Researcher: This site on 50S ribosomal protein L13 mixes greasy leucines and a proline with positively charged lysines and arginine. How can a nanobody cover the first while accommodating the second?

The target sequence is MIINGENLILGRLANYVAKAALLGEEIKIVNCEKVVVTGNKANIIGDYKHRIERGHNVAGPFYARQPDKLLRRAIRGMLPYKVARGRDAYSRIFCYNQIPDALKNADLETVDMLNINRNKAGKFVTLRTVCKEIGDYGR

The starting nanobody is QVQLVESGGGLVQAGGSLRLSCAASGSISSFYIMGWYRQAPGKQRELVAAIFKDGSTPYADSVKGRFTLSRDNAKNTVYLQMNSLKPEDTAVYYCNVMDDYEYWGQGTQVTVSS

Predicted structure:
């Protein structure tokens, strides 16, 4: 299944993809930079910057600063990664910024219930904007 | 350790009903998924119905509208109500639970005669 990530809400998309992959689906997500996070932009950016600051105080993992990697990390957080079935599910998930040439002619699915357009008063920010603010994506 | 106790399988005529139960021993308060898979002879094990921690409940297309998965959290038990059974539903049904570890029941035979 190939999902167009444009205007899909990050947390809802991550949960949807994690559950589908755990049940055996292979999932590719394109336009990951156009995935959205709901809420106030300043608060969202502040939260991501805080996660980055905590992440490099010790020899722990560095926080991802690319849209596709942010989405893939959010999906991992929804999976039971300690068990083999969870790791196998994670291996069936592929995230891409923009649309790779190999997928340009593929039928892209939309999942309307995940779309920000269902959110009447929704403030949001794209992962492109988040990654631009916490790193140098899109320079 | 979690142990799974399955019950409710058996022989039934087409159009009949069965209710499968799967009781988990021990605590599974933080499970990711509970549900039922089935395997017919010569075929791969396939999803029948599952319930995720958030309450979402996917069904296989072949059983939608006929089967209902439910959960009793106090008893750590999932139920599969199987209505309008067809000969094609004949299989060994396996309970599956996953939290920090994955657990499978030994399986219960469901046979639907025409």

Modeller: All structures and outcomes here are computed, not measured. Numbering runs sequentially along each chain, without an antibody scheme. The target offers helical residues, including Asn15, Lys19, Leu22, Leu23 and Arg85, and a loop bearing Leu79, Pro80, Lys82 and Val83.

Researcher: The first step is P58V in the binder's CDR2, where proline rests against target Leu23. What happens?

Modeller: The predicted effect is positive, and we keep it. Valine touches target Lys19 and Leu23, and the pose shifts, bringing binder Phe31 against target Leu79 while binder Tyr37 loses its hydrogen bond to target Arg85. Removing the rigid proline may let CDR2 settle differently.

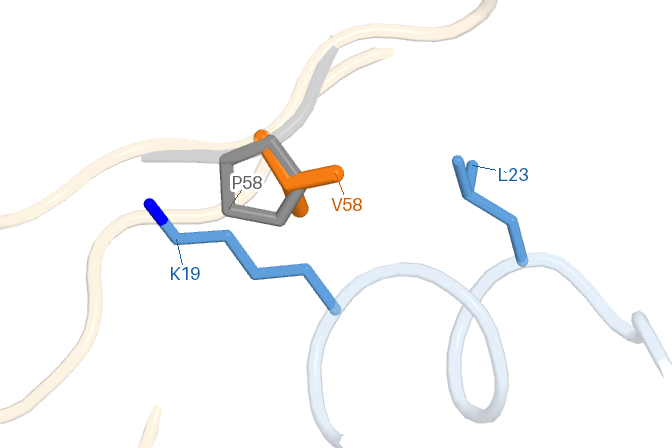
P58V beside target Lys19 and Leu23, with the old side chain gray, the new one orange and target residues blue. The close-ups each come from a single predicted structure, whose polar contacts are dashed; the description keeps to bonds found in a majority of the models.

Researcher: And Y32K in CDR1? In the best design so far, this tyrosine has no steady contact.

Modeller: It is expected to hurt. Lysine hydrogen-bonds to the backbone of target Leu79 and touches Pro80, while binder Phe31 leaves Leu79. The contacts do not clearly explain the loss.

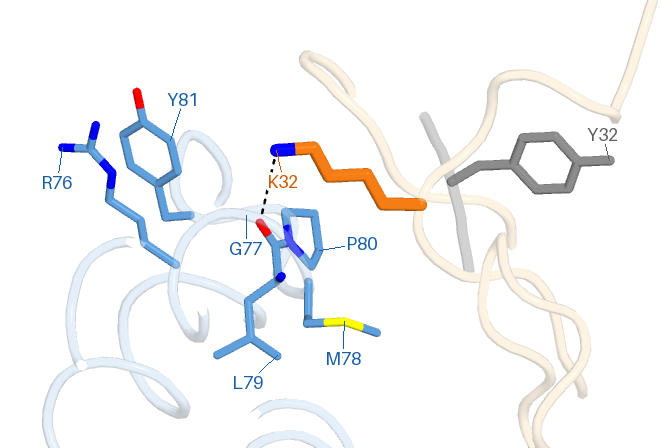
Y32K beside target residues Arg76 through Tyr81.

Researcher: What about T57W? Binder Thr57 hydrogen-bonds to target Lys19 through its backbone.

Modeller: That gives a large predicted loss, with no reliable placement of the binder. Tryptophan has the same backbone atoms, so its side chain may disturb the local shape.

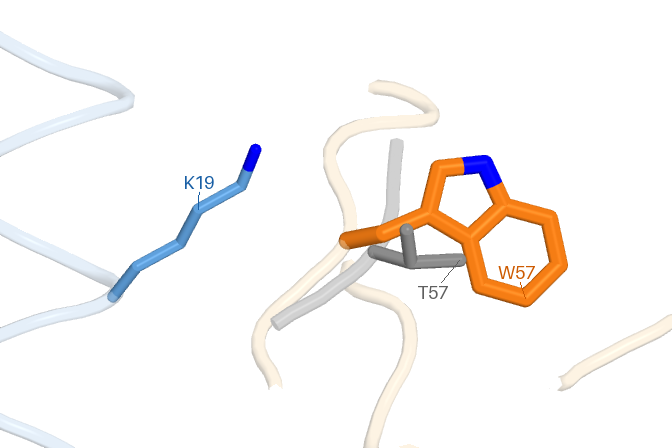
T57W overlaid on the earlier pose, near target Lys19.

Researcher: Next is I33V/F52M. Binder Ile33 touches target Leu22 and Pro80, and Phe52 touches Lys19 and Leu22.

Modeller: This is a predicted gain, and both changes carry forward. The new residues keep the same partners. Binder Tyr32 replaces Phe31 against target Leu79 and also reaches Pro80, while binder Asp54 hydrogen-bonds to target Asn15. Smaller or more flexible hydrophobic side chains may fit better, though neither change can be credited separately.

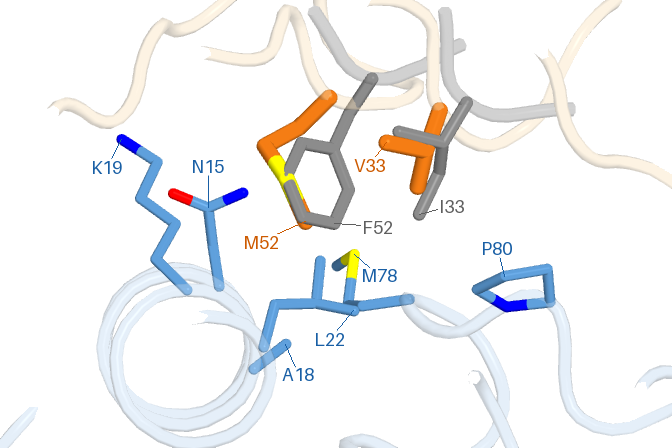
I33V/F52M among target Asn15, Ala18, Lys19, Leu22, Met78 and Pro80.

Researcher: Then Y32V/M52Y? Binder Tyr32 lies against target Leu79 and Pro80, and Met52 against Lys19 and Leu22.

Modeller: The predicted effect is strongly negative, and the pose becomes uncertain. A rigid phenol might crowd the target helix, but shortening residue 32 could also be responsible.

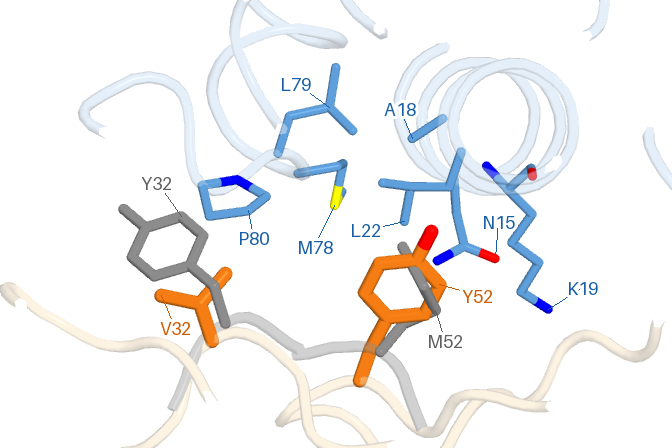
Y32V/M52Y overlaid on the earlier pose, near target Lys19, Leu22, Leu79 and Pro80.

Researcher: How does V33L/T57D fare? Binder Val33 meets target Leu22 and Pro80, and Thr57 makes that backbone bond to Lys19.

Modeller: It is expected to hurt badly, leaving no dependable pose. Both threonine and valine branch near the backbone and suit extended strands, so losing that shape at either position may matter.

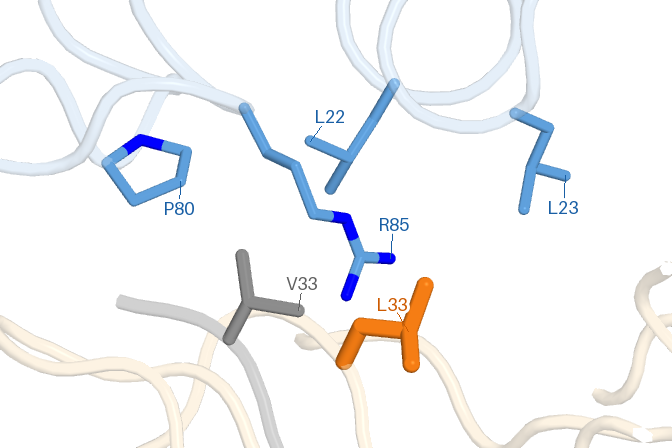
V33L near target Leu22, Leu23, Pro80 and Arg85.

Researcher: Consider D54E/D99Y. Binder Asp54 bonds to target Asn15, while Asp99 in CDR3 only grazes Pro80 and Val83.

Modeller: The predicted loss is large, and the binder's position is unresolved. Glutamate keeps the charge but adds length, which could spoil the bond's geometry. The new tyrosine may contribute too.

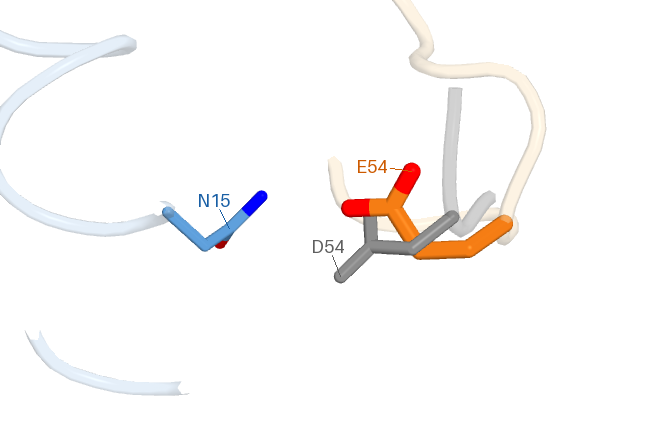
D54E overlaid on the earlier pose, near target Asn15.

Researcher: What of Y32L/Y59L? Binder Tyr32 touches target Leu79 and Pro80, and Tyr59 just brushes Leu23.

Modeller: The predicted effect is neutral, so the best design so far stands. Leu32 retains only Pro80, and Leu59 stays marginal. Neither aromatic ring seems essential.

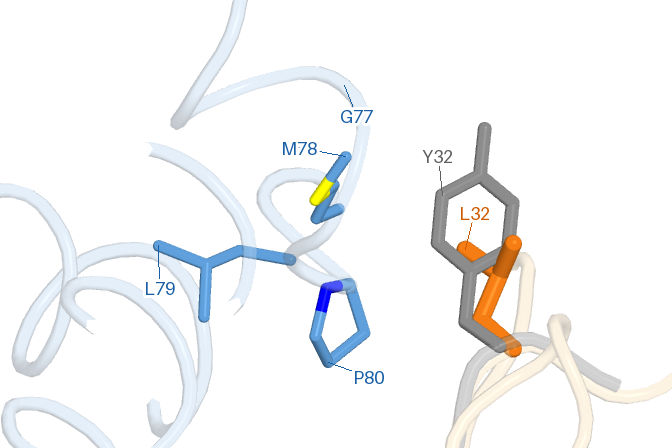
Y32L beside target Gly77, Met78, Leu79 and Pro80.

Researcher: And D54S/Y101F? Binder Asp54 holds target Asn15, and Tyr101 in CDR3 hardly reaches Val83.

Modeller: A large predicted loss follows, without a trustworthy pose. Serine is shorter and uncharged, so it may fail to replace the aspartate, though the two changes are not separated.

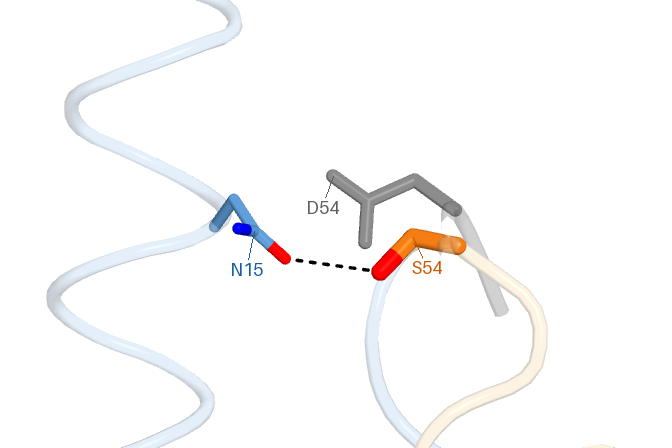
D54S near target Asn15.

Researcher: The next step is S56G/Y101S. Binder Ser56 hydrogen-bonds to target Asn15 and Lys19, and Tyr101 skims Val83.

Modeller: The predicted effect is negative. Glycine makes only faint contact with Lys19, and Ser101 remains peripheral. Losing the hydroxyl at 56 is a plausible cause, but is not isolated.

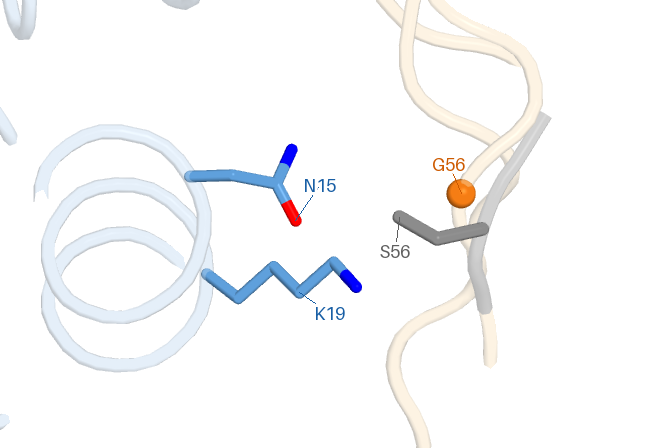
S56G beside target Asn15 and Lys19.

Researcher: What follows from K53I/D54T? Binder Lys53 grazes target Gly77, next to the Asp54 bond with Asn15.

Modeller: It is expected to hurt greatly, and no convincing pose emerges. The pair removes both a carboxylate and an amine from this CDR2 turn, and either could matter.

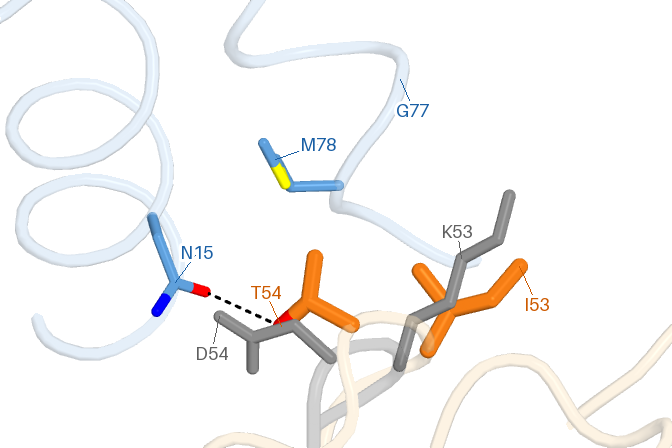
K53I/D54T near target Asn15, Gly77 and Met78.

Researcher: What about M34T in CDR1, where methionine makes no lasting target contact?

Modeller: The predicted outcome is essentially unchanged, so it is not adopted here. Threonine stays off the target too. Binder Lys53 gains a hydrogen bond to the target's Gly77 backbone, while binder Tyr32 leaves Leu79 and Pro80, and binder Asp100 leaves Lys82. These shifts may offset each other.

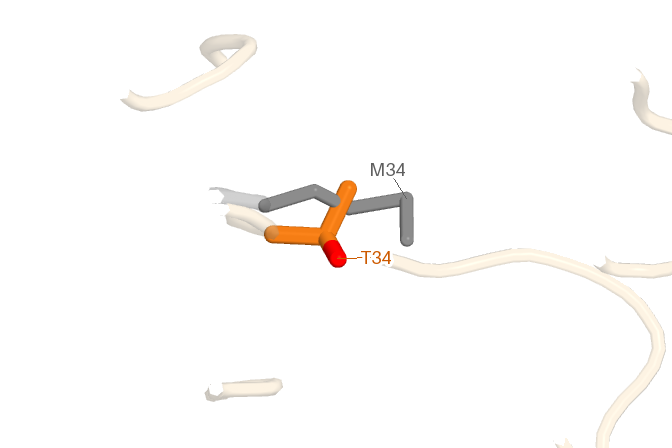
M34T, with no target residue close enough to draw.

Researcher: Now M52K/S56G. Binder Met52 sits against target Lys19 and Leu22, and Ser56 bonds to Asn15 and Lys19.

Modeller: The predicted effect is strongly negative, with no reliable pose. This is worse than the earlier pair containing S56G, perhaps because it puts positive charge beside target Lys19 and hydrophobic Leu22.

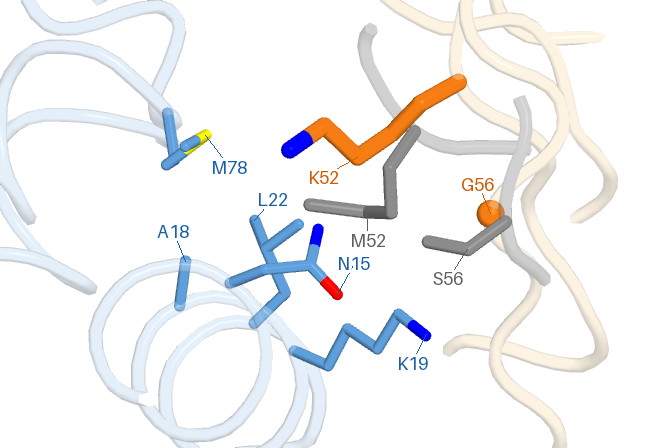
M52K/S56G overlaid on the earlier pose, near target Asn15, Ala18, Lys19, Leu22 and Met78.

Researcher: And D54S/M98G? Binder Asp54 bonds to target Asn15, while Met98 in CDR3 spans Pro80, Val83 and Arg85.

Modeller: This brings a large predicted loss and an uncertain pose. Glycine removes a hydrophobic side chain, but D54S also appeared in another heavy loss, so the cost of M98G itself is unknown.

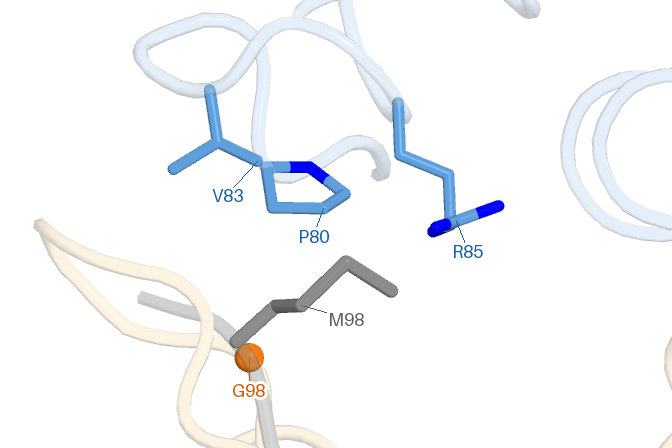
M98G overlaid on the earlier pose, near target Pro80, Val83 and Arg85.

Researcher: What does S56Q do by itself, given the serine's bonds to target Asn15 and Lys19?

Modeller: It is expected to hurt. Glutamine keeps the bond to Lys19 but loses Asn15. Together with the glycine variants, this suggests that a short polar side chain fits best.

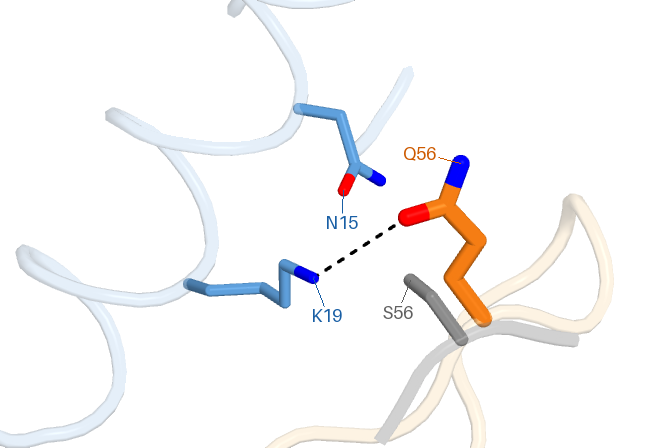
S56Q beside target Asn15 and Lys19.

Researcher: And V58A, where the binder's valine touches target Lys19 and Leu23?

Modeller: The predicted effect is about neutral, and valine stays. Alanine keeps Lys19 but loses Leu23, and binder Ser56 loses its bond to Lys19. The earlier gain here may therefore owe more to removing proline than to valine's bulk.

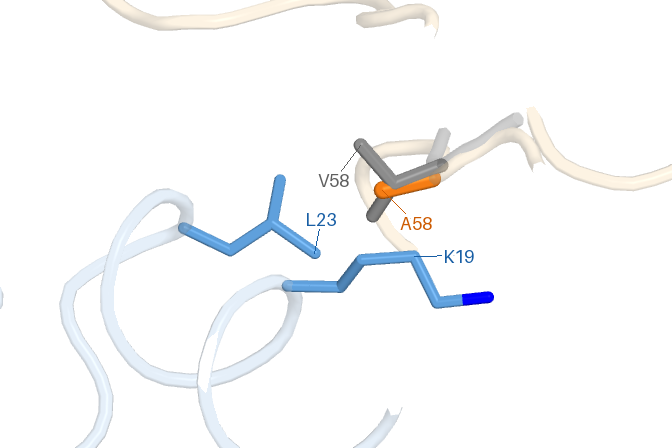
V58A beside target Lys19 and Leu23.

Researcher: What about M34T/Y101K? Binder Met34 has no steady contact, and Tyr101 only brushes target Val83.

Modeller: The pair is expected to help, and both changes are kept. Thr34 remains off the target and Lys101 remains marginal. Binder Lys53 gains a hydrogen bond to the target's Leu79 backbone, while Tyr32 and Asp100 loosen their contacts as with M34T alone. Since that change was neutral, Y101K appears to matter, alone or in combination, though its own contacts do not explain why.

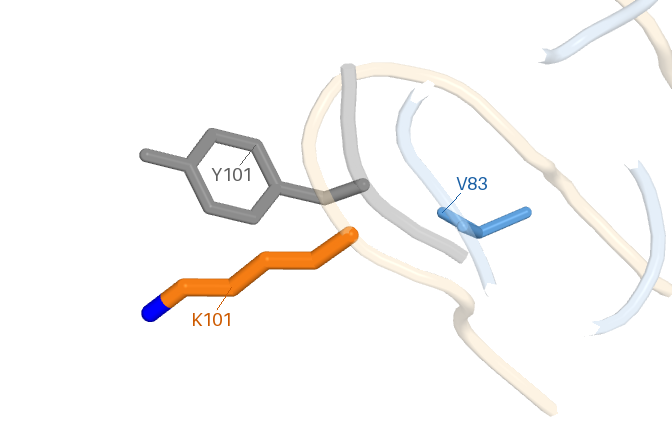
Y101K near target Val83.

Researcher: Which design comes out best overall?

Modeller: The one carrying I33V/M34T/F52M/P58V/Y101K, with a confidently modelled interface and a large predicted gain over the start.

Its sequence is QVQLVESGGGLVQAGGSLRLSCAASGSISSFYVTGWYRQAPGKQRELVAAIMKDGSTVYADSVKGRFTLSRDNAKNTVYLQMNSLKPEDTAVYYCNVMDDKEYWGQGTQVTVSS

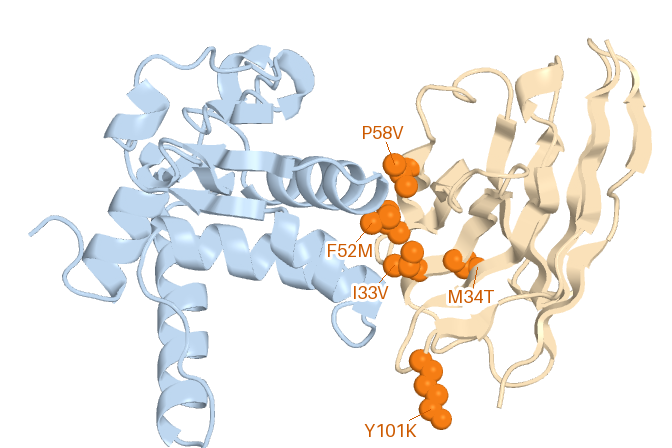
The final complex, with the target pale blue, the binder pale orange and changed side chains as orange spheres.

Researcher: So what does this target want from a binder?

Modeller: The predictions favor modest hydrophobic side chains bordered by well-placed polar ones. Binder Val33 covers target Pro80, Met52 meets Ala18, Lys19 and Leu22, and Leu47 meets Leu22 and Leu23. Position 58 accepts valine or alanine, with valine preferred over proline.

In CDR2, the predictions favor keeping Asp54 and Ser56 for target Asn15, Thr57 with its backbone bond to Lys19, and Lys53 for the backbone of Gly77 and Leu79. Every variant replacing Asp54 fares far worse, although each includes a second change.

In CDR3, binder Met98 covers target Pro80, Val83 and Arg85, while Asp100 and Glu102 form salt bridges with Lys82 and Arg85 in the final model. Binder Tyr37 and Trp104 also lie against Arg85. Apart from Met98, these residues are never varied, so their importance is inferred from contacts.

The predictions argue against lysine at binder position 32, glutamine at 56 and tryptophan at 57. Less certainly, because the evidence comes from pairs, they discourage leucine at 33, tyrosine or lysine at 52, and glycine at 56 or 98.